# Nanobody Interface Notes: Tail Assembly Chaperone

## How the starting design sits

The target is a tail assembly chaperone from Alphaproteobacteria, possibly one domain of the full protein. The binder is a nanobody (VHH) of 120 residues. No laboratory measurements inform this page: structures and binding effects alike are computational predictions.

Target sequence: MADRTFTITKDGDEIPVIYTDDVLSEFRENKVALVDAEIETLRDRLFDRDDPPADAPRGADTRLGIVGPLIMEALDEGKETVVAQCVLWLAARHPEITGLEIFFGQFRYVSTAGADGASSMVH

Starting design: QVQLQESGGGSVQAGGSLRLSCVASGSIASIDQMDWYRQAPGKQRELVAGINGNGFKNYGDFVKGRFTISRDNAKNTVYLQMDSLKPEDTAVYYCAADEGILGVSGKRYWGHGTQVTVSS

Predicted structure:
């Protein structure tokens, strides 16, 4: 049984978020749908007035545009527990995403070369 | 609704220890994140420590290893062990809980607070 790591890079500093397969399994069974609903509620509030940009990839999970900023905000506020829950959601819904790069108030998801090749968020 | 009840506050000499408790009751099924905050007279309320249902913890920078948060899920209770107390730790300590796993779209609940006074 091995630990898993999601790596956040912020201004050159690496911040590993470490979790076990057991923690991820419990999250999938008991929490992931609740987190889906929280993210979707926030997304719907933000997009009630506006649609996503026209150049967004078709079929892209618009929740990824919500979760990245949530992680950045939680890091700024020292709420590492919220960061961990967001990371578990990413691991559950987007296992190809293994990291997040944060630079100058912007972010980019990091994906495995074998898993995605193309699923990075537009910068 | 959710009720949060703090206990364990009191007066102690500098260098001493206190253990705070917060018991959650009511409609607690949606509560995962629980936090301790503090507020000294004339200052803004600040995060002391937080813990979620997965056991992830965080601490405010001023804690510097002096405080330990823990949780007993069977009792719906969160504890704050405060060691090496300093006069600047004097404040009202509040328990807080957020609806939802992330706490971004739900209501936040607060306890009534418990006074901690550290004498020099």
């Amino acid at each position: 049984m091995a630990d898993r790591t999601f790596t956040i890079t912020k201004d050159g500093d690496e911040i590993p978020v470490i979790y076990t397969d057991d923690v991820l399994s419990e999250f999938r069974e008991n929490k992931v749908a609740l987190v889906d609903a929280e993210i979707e509620t926030l997304r719907d509030r933000l997009f009630d007035r506006d649609d996503p940009p026209a150049d967004a990839p078709r079929g892209a999970d618009t929740r990824l545009g919500i979760v990245g900023p949530l992680i950045m905000e939680a890091l700024d506020e020292g709420k590492e527990t919220v960061v961990a829950q967001c990371v578990l959601w990413l691991a559950a819904r987007h296992p190809e995403i293994t990291g997040l790069e944060i630079f100058f108030g912007q972010f980019r998801y990091v994906s495995t070369a074998g898993a995605d090749g193309a699923s990075s968020m537009v910068h | 609704q959710v009720q949060l009840q703090e206990s364990g506050g009191g007066s102690v000499q500098a260098g001493g220890s206190l253990r705070l408790s917060c018991v959650a009751s009511g409609s607690i099924a949606s509560i995962d994140q629980m936090d301790w905050y503090r507020q000294a007279p004339g200052k803004q309320r600040e995060l002391v420590a937080g813990i979620n249902g997965n056991g992830f913890k965080n601490y405010g920078d001023f804690v510097k290893g002096r405080f330990t948060i823990s949780r007993d899920n069977a009792k719906n209770t969160v504890y704050l062990q405060m060691d090496s107390l300093k006069p600047e730790d004097t404040a009202v300590y509040y328990c807080a809980a957020d609806e939802g796993i992330l706490g971004v779209s739900g209501k936040r609940y607060w306890g009534h607070g418990t006074q901690v006074t550290v004498s020099s």

Numbering runs sequentially along each chain, so binder positions do not follow an antibody numbering scheme.

In the modelled complex, all three CDRs touch the target. In CDR1, binder D32 forms a salt bridge with target K31 and a hydrogen bond to target Q85, while Q33 bonds to target T81. In CDR2, N52 and F56 pack on target T81, N54 bonds to target K31 and Q85, and N58 reaches target G78 and E80. CDR3 supplies most of the greasy contact: I101 and L102 cover target L34, V35 and C86, and V104 rests on target L42 and L70. The backbones of I101, L102 and G103 all hydrogen-bond to target E38. One blemish is binder R108, which sits near target K79 with the same charge.

Each candidate below is compared with the working design, meaning the best design so far.

## CDR2 and CDR3 over T81, E38 and L70

Once G50L and N58R are made, the interaction with the target is severely undermined, according to the prediction. G50 makes only slight contact with target T81, whereas N58 bonds to the backbone of target G78 and packs on E80. The model finds no reliable placement for the variant. Arginine's positive charge near target K79 may contribute. The working design is unchanged.

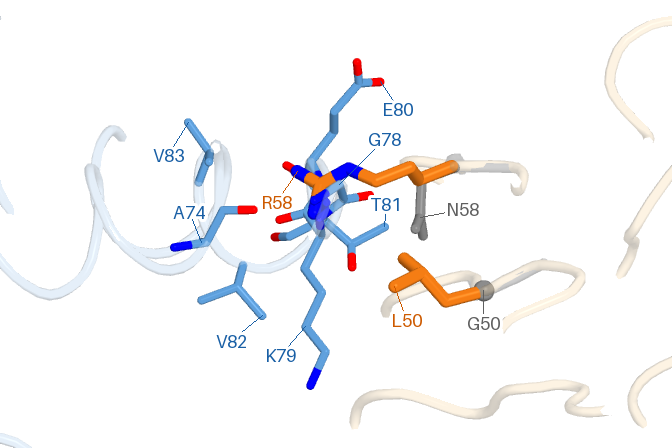
Close-up of N58R and G50L laid onto the earlier design's pose, old side chains gray, new ones orange, and target residues A74, G78, K79, E80, T81, V82 and V83 blue. Here and below, any dashes link polar atoms that lie close in one sampled model; the text follows the consensus of the predictions, so the two can differ.

The outcome of G50S with I101L for engagement of the target is a predicted loss, though not an extreme one. I101 packs on target K31, L34, V35 and Q85, and its backbone bonds to E38. Leucine is just as greasy and about the same size, so the known contacts do not explain the result. Neither replacement is kept.

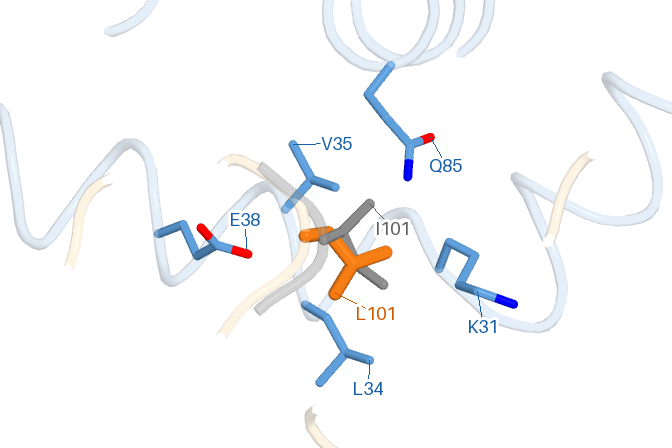
Close-up of I101L with target residues K31, L34, V35, E38 and Q85.

The grip of the N52T and V104P variant on the target is predicted to loosen greatly. N52 bonds to the backbone of target T81 and packs against it, and V104 packs on target L42 and L70. No trustworthy pose emerges to show what replaces these contacts. Proline's restricted backbone may disturb CDR3. The pair is set aside.

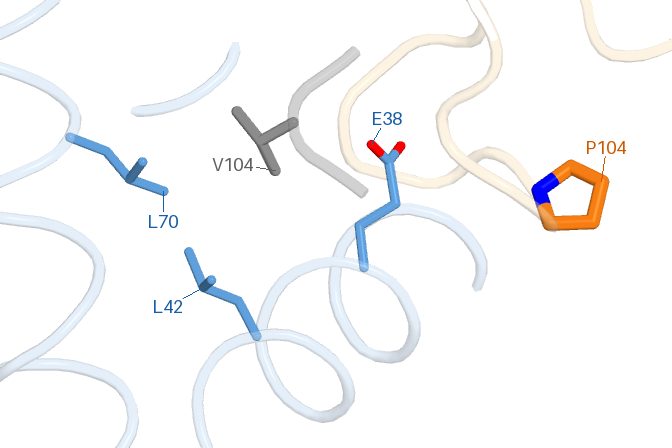
Close-up of V104P laid onto the earlier design's pose, with target residues E38, L42 and L70.

## The K31, Q85 and A84 surface

Affinity of the binder for the target following N54R and F56A, with the working design as reference, is predicted to decrease sharply. N54 bonds to target K31 and Q85, and F56 packs on target T81 and A84. The variant's binding mode is unresolved. Arginine probably repels K31, which carries the same charge. Both replacements are dropped.

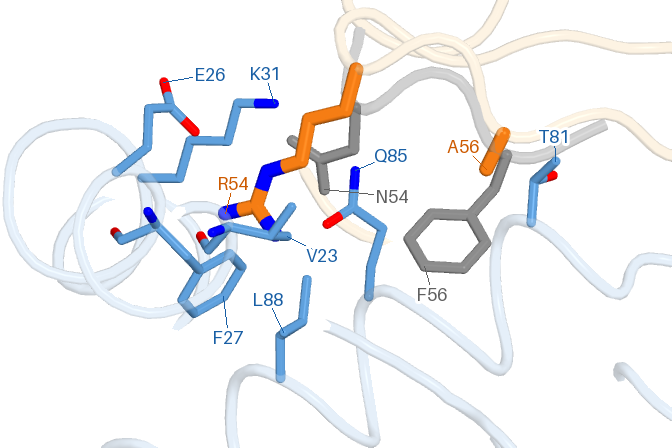
Close-up of N54R and F56A laid onto the earlier design's pose, with target residues V23, E26, F27, K31, T81, Q85 and L88.

Carrying N52V, G53P and F56K, the binder forms an interaction with the target that is predicted to be far weaker than that of the working design. N52 and F56 both pack on target T81, and G53 only grazes target K31. The new arrangement cannot be read with any certainty. Swapping an aromatic ring for a charged chain likely costs packing at position 56. The working design stands.

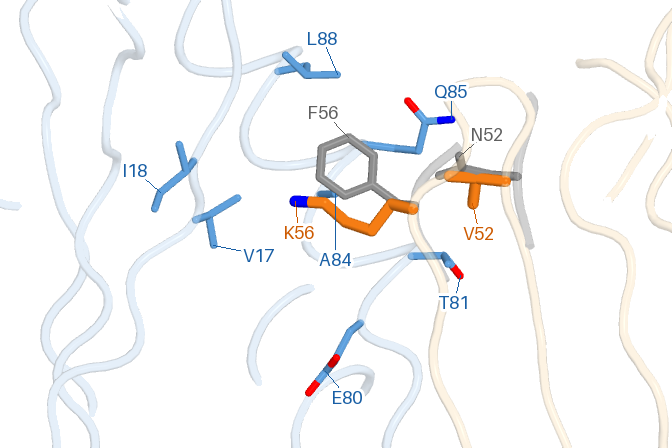
Close-up of F56K and N52V laid onto the earlier design's pose, with target residues V17, I18, E80, T81, A84, Q85 and L88.

Once N58Q and V104L are made, the interaction with the target is strengthened, by prediction. Q58 now bonds to target T81 and to the backbones of E80 and T81, and it packs on K79 and T81. L104 keeps target L42 and L70 while adding E38, to which its backbone also bonds. Elsewhere, N52 loses its bond to T81. The longer side chains plausibly reach more of the target, but the two effects are not separated. Both replacements are carried forward.

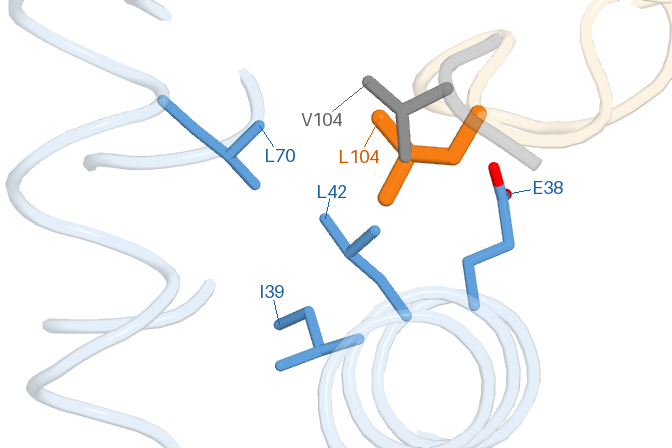
Close-up of V104L with target residues E38, I39, L42 and L70.

## The charged corner at K31

The outcome of D32T, N54E and I101H for engagement of the target is a large predicted loss. D32 holds its salt bridge with target K31, N54 bonds to K31 and Q85, and I101 packs on K31, L34, V35 and Q85. The model cannot settle the variant on the target. Threonine has no charge to pair with K31, a likely part of the cost. All three are discarded.

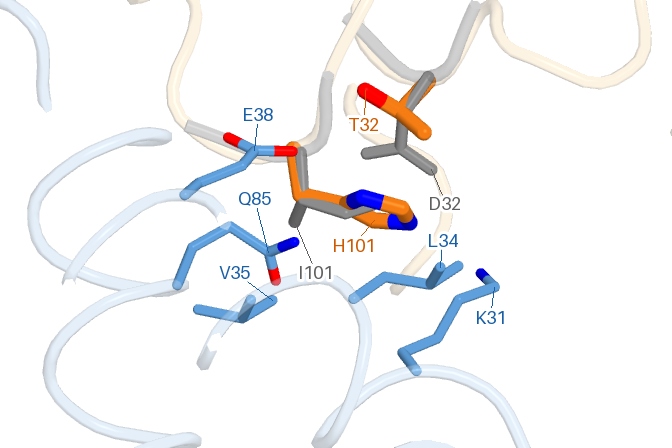
Close-up of I101H and D32T with target residues K31, L34, V35, E38 and Q85.

The grip of the N52Q and F56Y variant on the target loosens badly, the prediction says. In the working design N52 packs on target T81, and F56 now packs on target V23 and A84. The variant's own contacts remain unknown. Tyrosine keeps the ring but adds a polar hydroxyl, which may suit these greasy neighbors less well. Neither replacement is adopted.

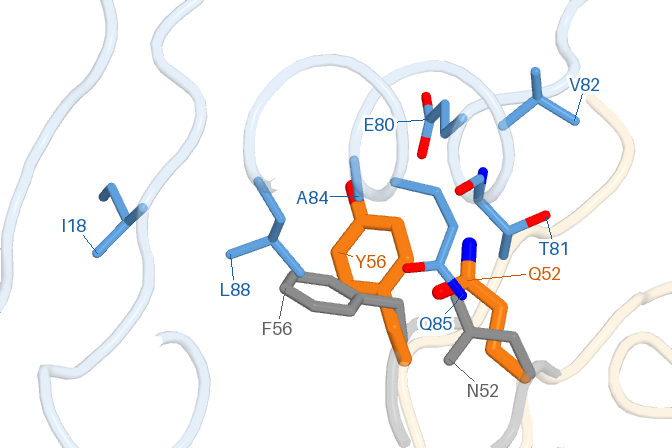
Close-up of F56Y and N52Q laid onto the earlier design's pose, with target residues I18, E80, T81, V82, A84, Q85 and L88.

Affinity of the binder for the target following N54R and G100T, with the working design as reference, is expected to fall steeply. N54 bonds to target K31 and Q85 and packs on K31, while G100 lies lightly against target E38. Again the predicted pose is too uncertain to interpret. Like charges at binder position 54 and target K31 are a reasonable suspect. The working design keeps N54 and G100.

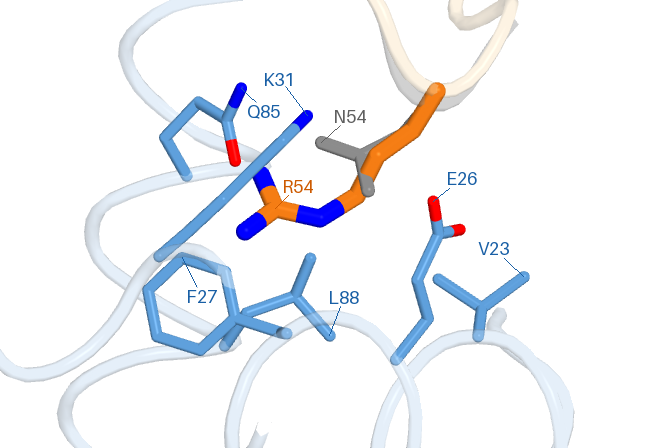
Close-up of N54R laid onto the earlier design's pose, with target residues V23, E26, F27, K31, Q85 and L88.

## L102 against V35 and C86

Carrying F56Y and L102N, the binder forms an interaction with the target that is predicted to be much weaker than that of the working design. F56 packs on target V23 and A84, and L102 packs on V35, Q85 and C86 while its backbone bonds to E38. What the variant touches instead is unclear. Polar asparagine is probably a poor substitute for leucine on this largely greasy patch. Both are rejected.

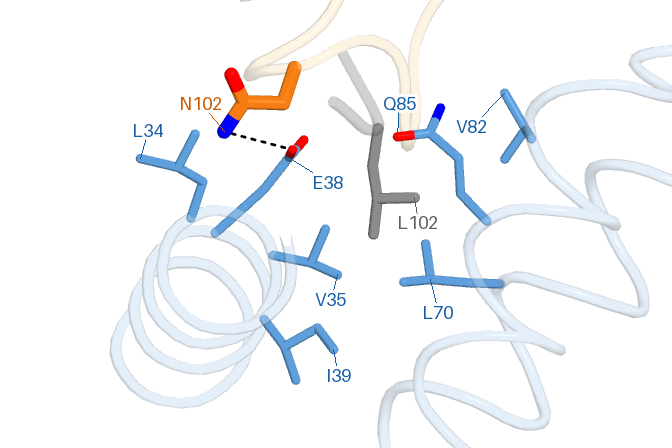
Close-up of L102N with target residues L34, V35, E38, I39, L70, V82 and Q85.

Once D32T, G50L and N54L are made, the interaction with the target is heavily undermined in the prediction. D32 and N54 both engage target K31 and Q85, and G50 just meets target T81. The variant has no dependable binding mode. Losing the negative charge opposite K31 is the likeliest contributor, though three changes arrive together. None is retained.

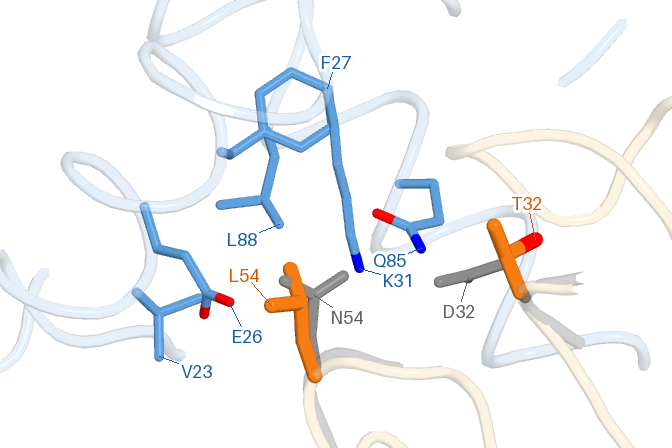
Close-up of N54L and D32T laid onto the earlier design's pose, with target residues V23, E26, F27, K31, Q85 and L88.

The outcome of N52K with L102V for engagement of the target is, by prediction, another large loss. N52 packs on target T81, and L102 on target V35, Q85 and C86. Replacement contacts cannot be assigned. Valine is shorter than leucine and may fill this patch less fully. The working design is unaltered.

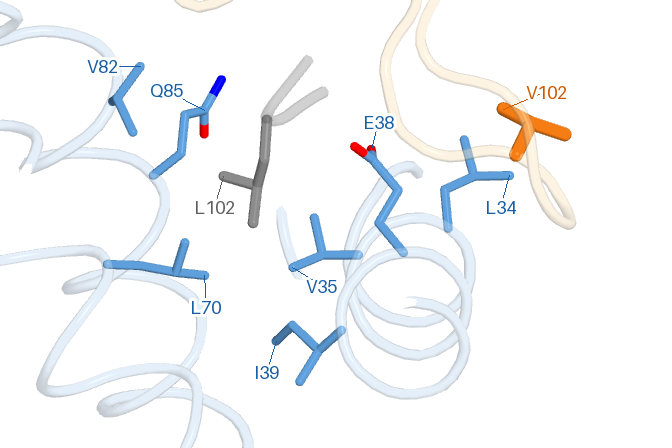
Close-up of L102V laid onto the earlier design's pose, with target residues L34, V35, E38, I39, L70, V82 and Q85.

## CDR loops around Q85

The grip of the N52T and N54A variant on the target tightens greatly, as predicted. T52 packs on target T81 and also Q85. A54 gives up the bonds to target K31 and Q85, keeping only light contact with V23, Q85 and L88. Q58 gains a bond to the backbone of G78 and packing on E80, while I101 loses its packing on Q85 and L104 its packing on L42. The gains around T52 and Q58 may outweigh the lost bonds, but the two replacements are not tested apart. Both join the working design.

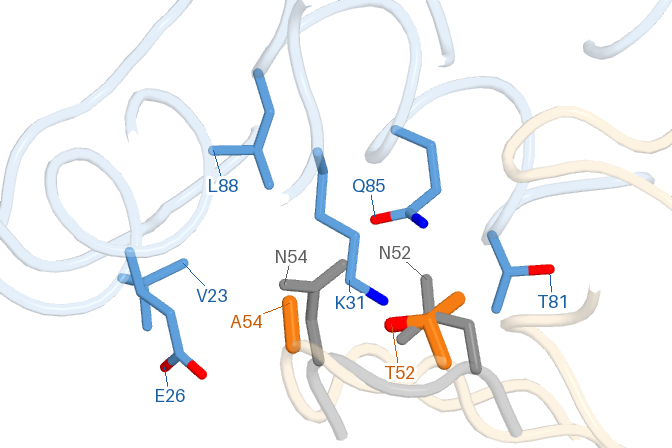
Close-up of N54A and N52T with target residues V23, E26, K31, T81, Q85 and L88.

Affinity of the binder for the target following G100P, I101V and L102I, with the working design as reference, is predicted to decrease strongly. G100 only brushes target E38, I101 packs on K31, L34 and V35, and L102 packs on V35, Q85 and C86. The model offers no firm pose. Proline may constrain the loop next to the backbones that bond to E38. All three are left out.

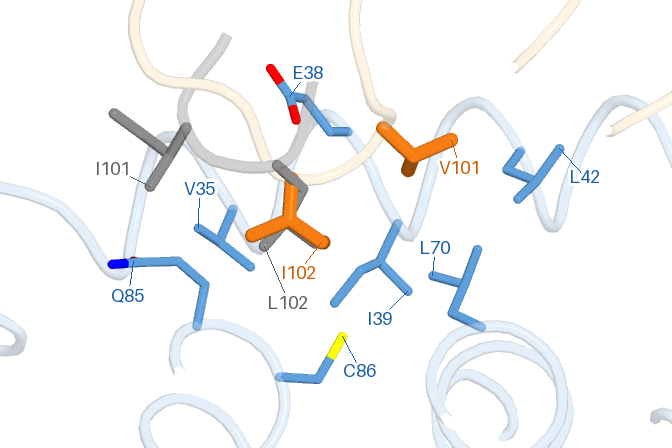
Close-up of L102I and I101V with target residues V35, E38, I39, L42, L70, Q85 and C86.

Carrying Q33I, D98P and I101V, the binder forms an interaction with the target that is predicted to be stronger than that of the working design. I33 trades a bond to target T81 for packing on T81, V82 and Q85. V101 gives up K31, keeps L34 and V35, and its backbone now bonds to Q85 as well as E38. Position 98 has no steady target contact before or after. F56 also gains V17 and I18, and L104 regains L42. Greasy isoleucine plausibly adds useful packing, but no single replacement can be credited. All three are carried forward.

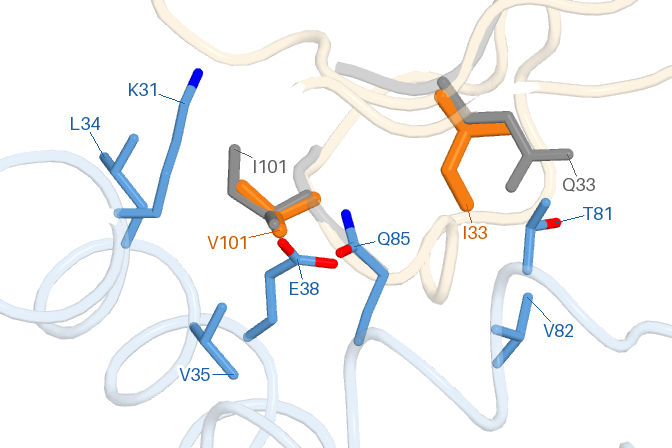
Close-up of I101V and Q33I with target residues K31, L34, V35, E38, T81, V82 and Q85.

Once T52S and V101L are made, the interaction with the target is undermined, by a plain margin in the prediction. S52 only lightly meets target T81 and Q85, where T52 packs on both. L101 recovers packing on K31 and keeps its other contacts. Q58 gains packing on K79 and T81 but loses its bond to G78, and F56 loses I18. Serine's smaller side chain is a likely contributor. The working design keeps T52 and V101.

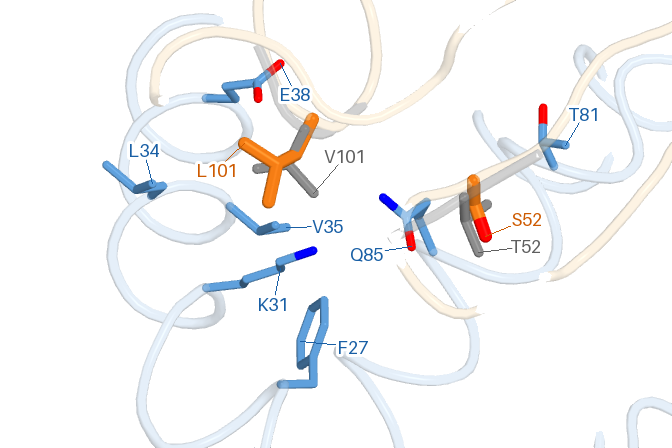
Close-up of V101L and T52S with target residues F27, K31, L34, V35, E38, T81 and Q85.

## The best design

The overall best is the working design that carries Q33I, N52T, N54A, N58Q, D98P, I101V and V104L. It is predicted to bind far better than the starting design, with a confidently modelled interface.

Final design: QVQLQESGGGSVQAGGSLRLSCVASGSIASIDIMDWYRQAPGKQRELVAGITGAGFKQYGDFVKGRFTISRDNAKNTVYLQMDSLKPEDTAVYYCAAPEGVLGLSGKRYWGHGTQVTVSS

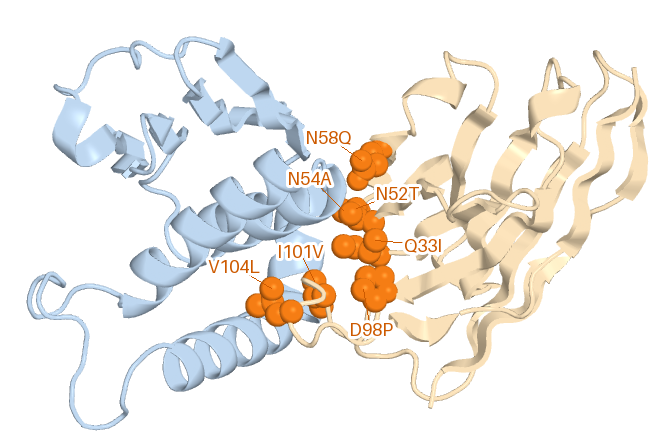
The whole final complex, target pale blue and binder pale orange, with side chains that differ from the start as orange spheres.

## What this target wants from a binder

The predictions favor a greasy CDR3 core over the target's helices. Leucine looks best at 102, facing V35, I39 and C86: asparagine, valine and isoleucine all lose there, though always alongside other changes. Leucine at 104 suits L42 and L70. Valine at 101 is favored only in the right company, since it appears in both a losing and a winning combination.

Around this core, an acid at 32 matches the positive charge of K31, and phenylalanine at 56 packs on V17, I18, A84 and L88. Isoleucine at 33 and threonine at 52 cover T81 and Q85, while glutamine at 58 supplies hydrogen bonds to the G78 to T81 stretch. Small alanine fits at 54, although its benefit is not separated from that of T52.

The predictions advise against arginine at 54, near K31, and at 58, near K79. They also favor leaving glycine at 50 and 100, where every replacement tried belongs to a losing combination.